Student: The target is cyclic pyranopterin monophosphate synthase from Parvibaculum lavamentivorans, and the binder is an 84-residue minibinder.

Target sequence: MAAKKLTHLDEKGAARMVDVSSKPVTSRSATAKGRVTMQPATLKLIAEDGLKKGNALEVARLAGIMAAKRTADLIPLCHPLAITKVEVDLKMDKKAGTVEVEATVKVAGQTGVEMEALTAVSVTCLTLYDMAKAVDRGMTIGDIRLTRKTGGKSGDYKAK

Starting binder: GKKKKFTPEEAKEILKKNPKLEAFAKELQKEFDDDKDKEIVDQLFAQMYVKNGPKSIAKLASKSGMSPQSLLVFAARLASADPQ

What is the site like?

Tutor: It is mostly helical. The target's hydrophobic V59, L62, I65 and M66 lie among charged E58, R61, K69 and R70, with the D49 to K52 loop and D130 and M131 nearby. Every structure and outcome here is computed; none of these binders has been made or measured.

Student: Each round mutates the baseline, the best design so far. How is binding affected by I40->L?

Tutor: Negatively, in the prediction, so I40 stays. Both side chains reach from binder helix 3 to target E58 and L62, but the pose shifts and binder E31 loses a backbone hydrogen bond to target K69. Leucine's different branching may fit less well.

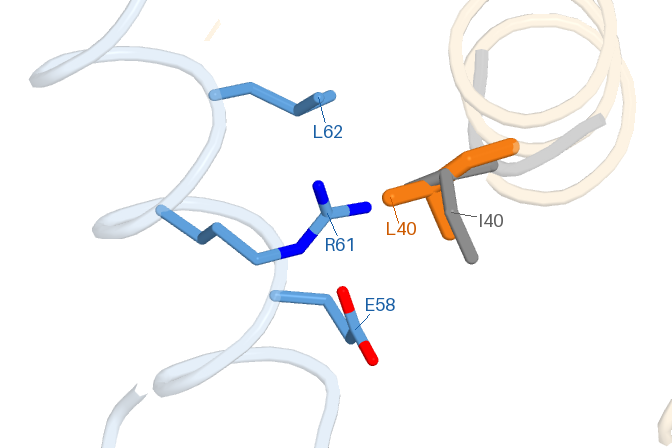
I40->L, with the old side chain gray, the new one orange, and target E58, R61 and L62 blue. These views use one predicted model apiece and draw its polar contacts as dashes; a bond that most other predictions lack is treated as absent in the text.

Student: Is K5->L with Q69->W bad news for binding?

Tutor: Yes, predicted binding suffers, so both are discarded. The binder's loop residue L5 reaches target N55, and in helix 5, W69 adds target A63, A67 and V123 to glutamine's M66 and R70. These added contacts don't explain the decline.

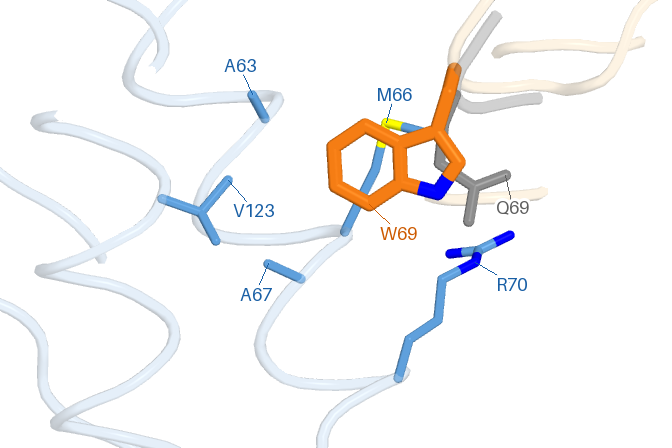
Q69->W beside target A63, M66, A67, R70 and V123.

Student: Would you keep K5->N or drop it?

Tutor: Keep it; modelled binding improves, making this the baseline. Lysine has no steady partner, while asparagine grazes target G50 and L51. The pose shifts, and binder Q43 meets target L51. Removing a positive charge near the target's lysine-bearing loop may help.

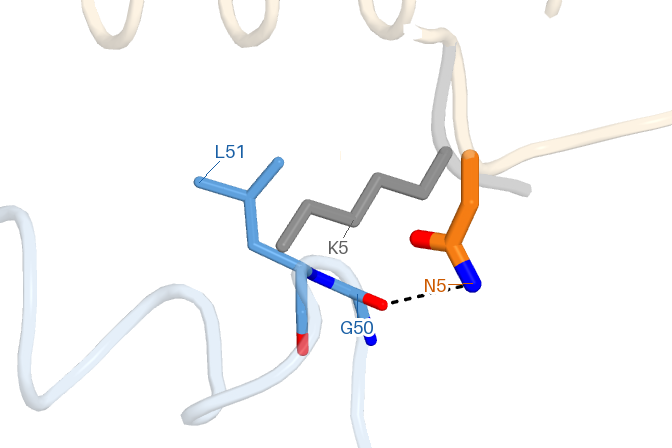
K5->N near target G50 and L51.

Student: With I40->V, S62->A and A76->G, is the binder stronger or weaker than the baseline?

Tutor: Slightly stronger, as predicted, and all three carry forward. Valine keeps target E58 and L62 but gives up L51. Binder position 62, in helix 4, has no lasting contact either way. In helix 5, alanine rests on target V59, whereas glycine only brushes it, N55 and M131. Binder N5 also gains a hydrogen bond to target K52's backbone. Smaller side chains may let the helices settle, but no mutation can be credited alone.

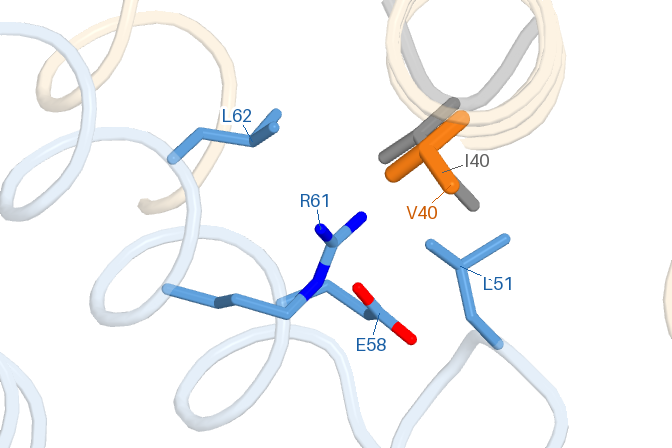
I40->V with target L51, E58, R61 and L62.

Student: What do N5->K and F32->L do to binding?

Tutor: They are expected to weaken it, so neither stays. The binder's loop residue F32 spans target L62, I65 and M66, while leucine reaches only L62. Restoring lysine forfeits asparagine's contacts with target L51 and K52, and binder E31 loses its salt bridge to target R70. Any of these losses could contribute.

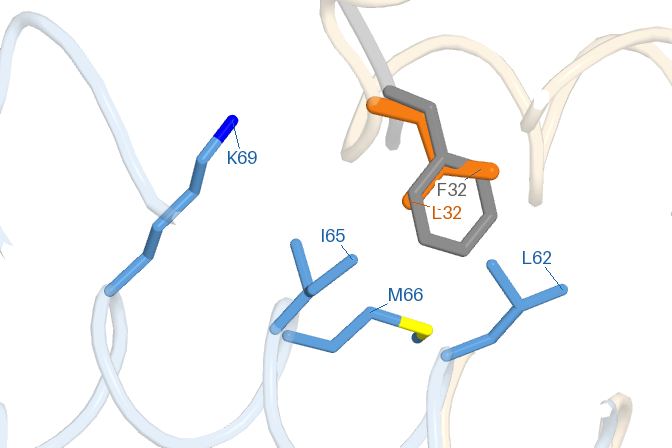
F32->L beside target L62, I65, M66 and K69.

Student: Does Q69->I with S80->A spell trouble?

Tutor: Yes, computed binding falls, and the baseline stands. Isoleucine keeps target M66 but loses R70. Alanine, also in helix 5, lacks the hydroxyl with which serine can hydrogen-bond to target D49. Polar side chains may suit these charged neighbours better, though the two effects can't be separated.

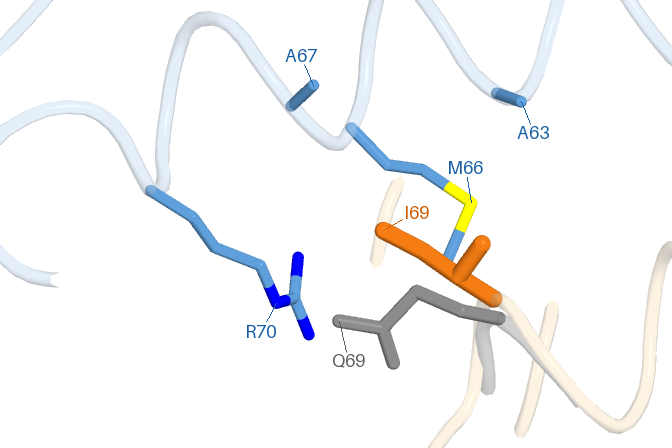
Q69->I among target A63, M66, A67 and R70.

Student: Is Q47->I with N52->Q worth keeping?

Tutor: Yes; predicted binding improves slightly, and both join the baseline. In binder helix 3, Q47 touches target G50, while isoleucine also lies against L51, a plausible hydrophobic match. Binder position 52 has no stable contact before or after. Binder S80 gains a hydrogen bond to target N55, but the credit belongs to the pair of mutations.

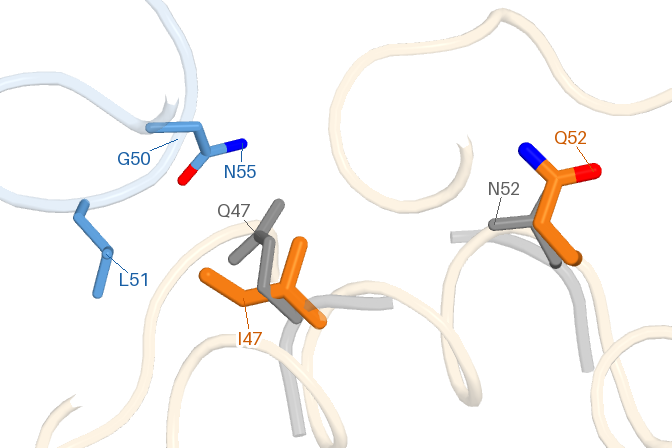
Q47->I and N52->Q, with target G50, L51 and N55.

Student: Does Q69->L with R77->K give a stronger binder or a weaker one?

Tutor: Neither; it is modelled as equivalent, so the baseline holds. Leucine keeps target M66 and trades R70 for A63. In helix 5, lysine preserves arginine's salt bridge to target D130 without its hydrogen bond to that backbone. The positive charge may be what matters there.

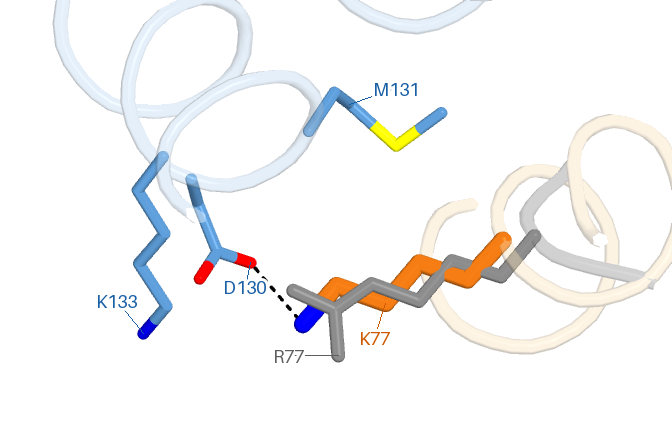
R77->K near target D130, M131 and K133.

Student: How does binding respond to K51->R?

Tutor: Hardly at all, by prediction, so K51 stays. This helix 3 lysine only skims target D49, while arginine forms a salt bridge with it. The cost of taking both charges from water may offset their attraction.

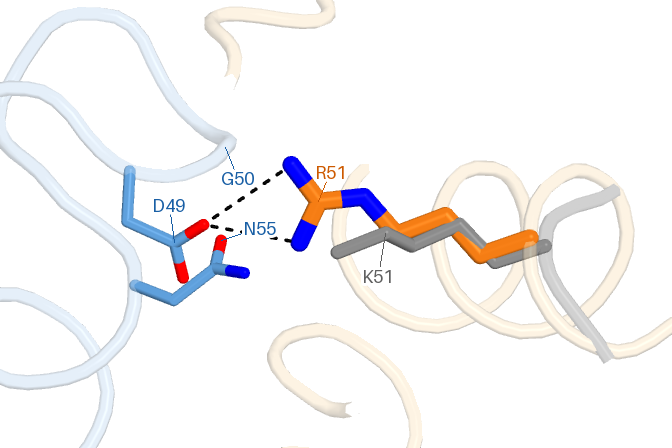
K51->R with target D49, G50 and N55.

Student: Are F32->Y, R77->Y and A79->S bad news together?

Tutor: Yes, expected binding drops, and none is kept. Binder Y32 retains phenylalanine's packing and adds a hydrogen bond to target L62's backbone, while S79 keeps alanine's backbone bond to target N55. Binder Y77 still touches target D130 and M131 but cannot form the salt bridge. That loss is a plausible cause, though this round doesn't isolate it.

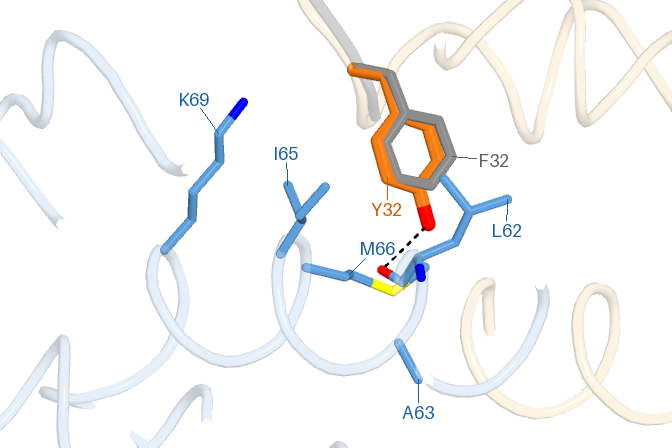
F32->Y beside target L62, A63, I65, M66 and K69.

Student: Would you keep or drop I47->Q with D82->I?

Tutor: Either way; computed binding barely shifts, and the baseline remains. Glutamine exchanges packing against target G50 and L51 for a hydrogen bond to N55. The binder's loop residue D82 has no regular partner, whereas isoleucine reaches target I46, D49 and V135. Gains and losses may cancel.

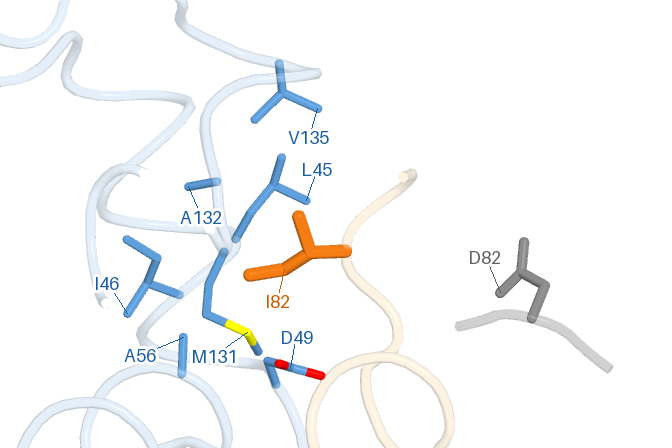
D82->I, with the old binder laid onto the new pose, near target I46, D49 and V135.

Student: Stronger or weaker with V73->I?

Tutor: Neither, in the prediction, so V73 stays. From helix 5, valine lightly touches target V59, T127, D130 and M131. Isoleucine sits more firmly on M131, but binder L44 loses target L51, perhaps offsetting that.

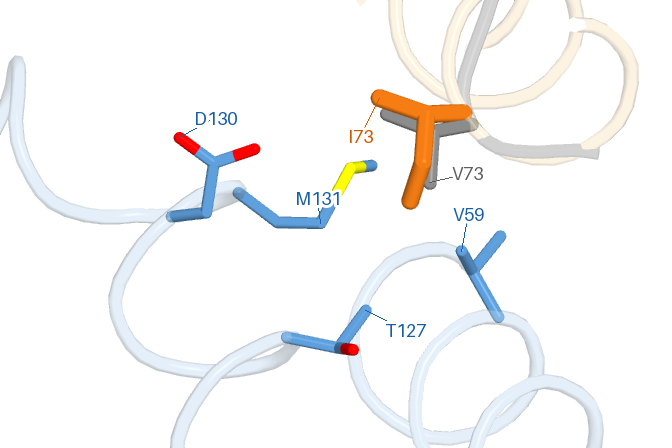
V73->I among target V59, T127, D130 and M131.

Student: How is binding affected when V40->L and D82->S accompany V73->I?

Tutor: It isn't, really, as modelled, and none is adopted. Leucine keeps target E58 and swaps L62 for L51. Binder I73 makes only glancing contacts, and S82, like aspartate, makes no steady ones. The packing seems rearranged without being improved.

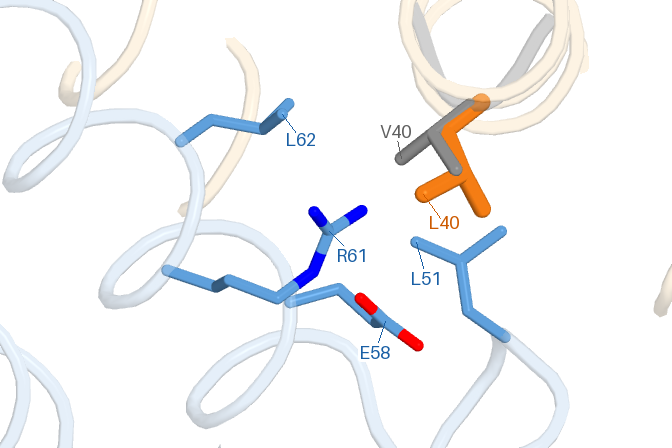
V40->L with target L51, E58, R61 and L62.

Student: Is V41->M with V73->Y bad for binding?

Tutor: Yes, it is predicted to weaken, so both valines stay. In helix 3, methionine firms up a faint contact with target L62. Tyrosine presses against target D130 and M131 and hydrogen-bonds to D130, while binder R77 loses its salt bridge there and binder V40 loses target L62. The larger side chains may displace useful neighbours.

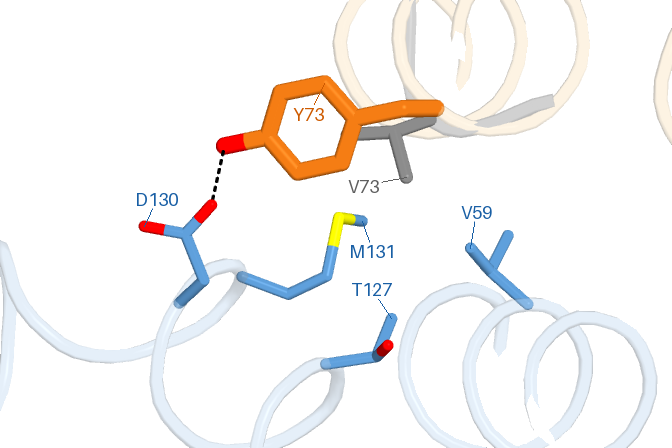
V73->Y beside target V59, T127, D130 and M131.

Student: Should D37->E be kept or dropped?

Tutor: Either would do; expected binding is about the same, and D37 remains. Both acids, in helix 3, pair with target R61 and touch L62, and the longer glutamate also reaches I65. The salt bridge apparently tolerates either length.

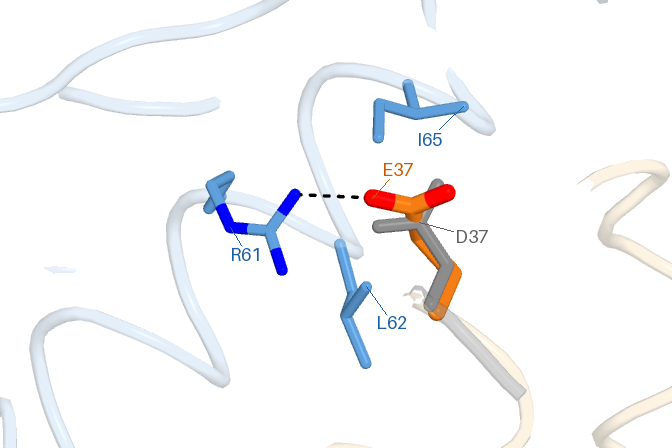
D37->E near target R61, L62 and I65.

Student: Which design comes out best overall?

Tutor: The one carrying K5->N, I40->V, Q47->I, N52->Q, S62->A and A76->G. Its predicted binding is far better than the starting binder's, and its interface is modelled with confidence.

Final binder: GKKKNFTPEEAKEILKKNPKLEAFAKELQKEFDDDKDKEVVDQLFAIMYVKQGPKSIAKLAAKSGMSPQSLLVFAGRLASADPQ

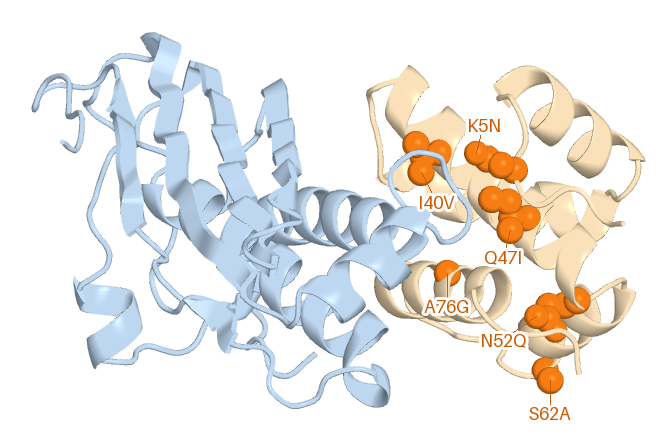
The final complex, with the target pale blue, the binder pale orange, and side chains that differ from the start as orange spheres.

Student: So what does this target want from a binder?

Tutor: The predictions favor a hydrophobic centre with matching charges around it. Binder L28, aromatic F32, compact V40 and L72 cover the target helix from V59 to M66, while binder L44 and I47 meet target L51. Acidic binder residues E31, D33 and D37 pair with target R70, K69 and R61, respectively, and a positive side chain at binder position 77 pairs with target D130. Binder S80 offers a small polar group to target D49 and N55, and asparagine is favored over lysine at binder position 5.

The predictions also caution against shrinking binder F32, removing the charge at 77, or placing large aromatics at 69 or 73, although each warning comes from combined mutations. Extra contacts alone are no assurance of better predicted binding, especially when existing packing or salt bridges give way.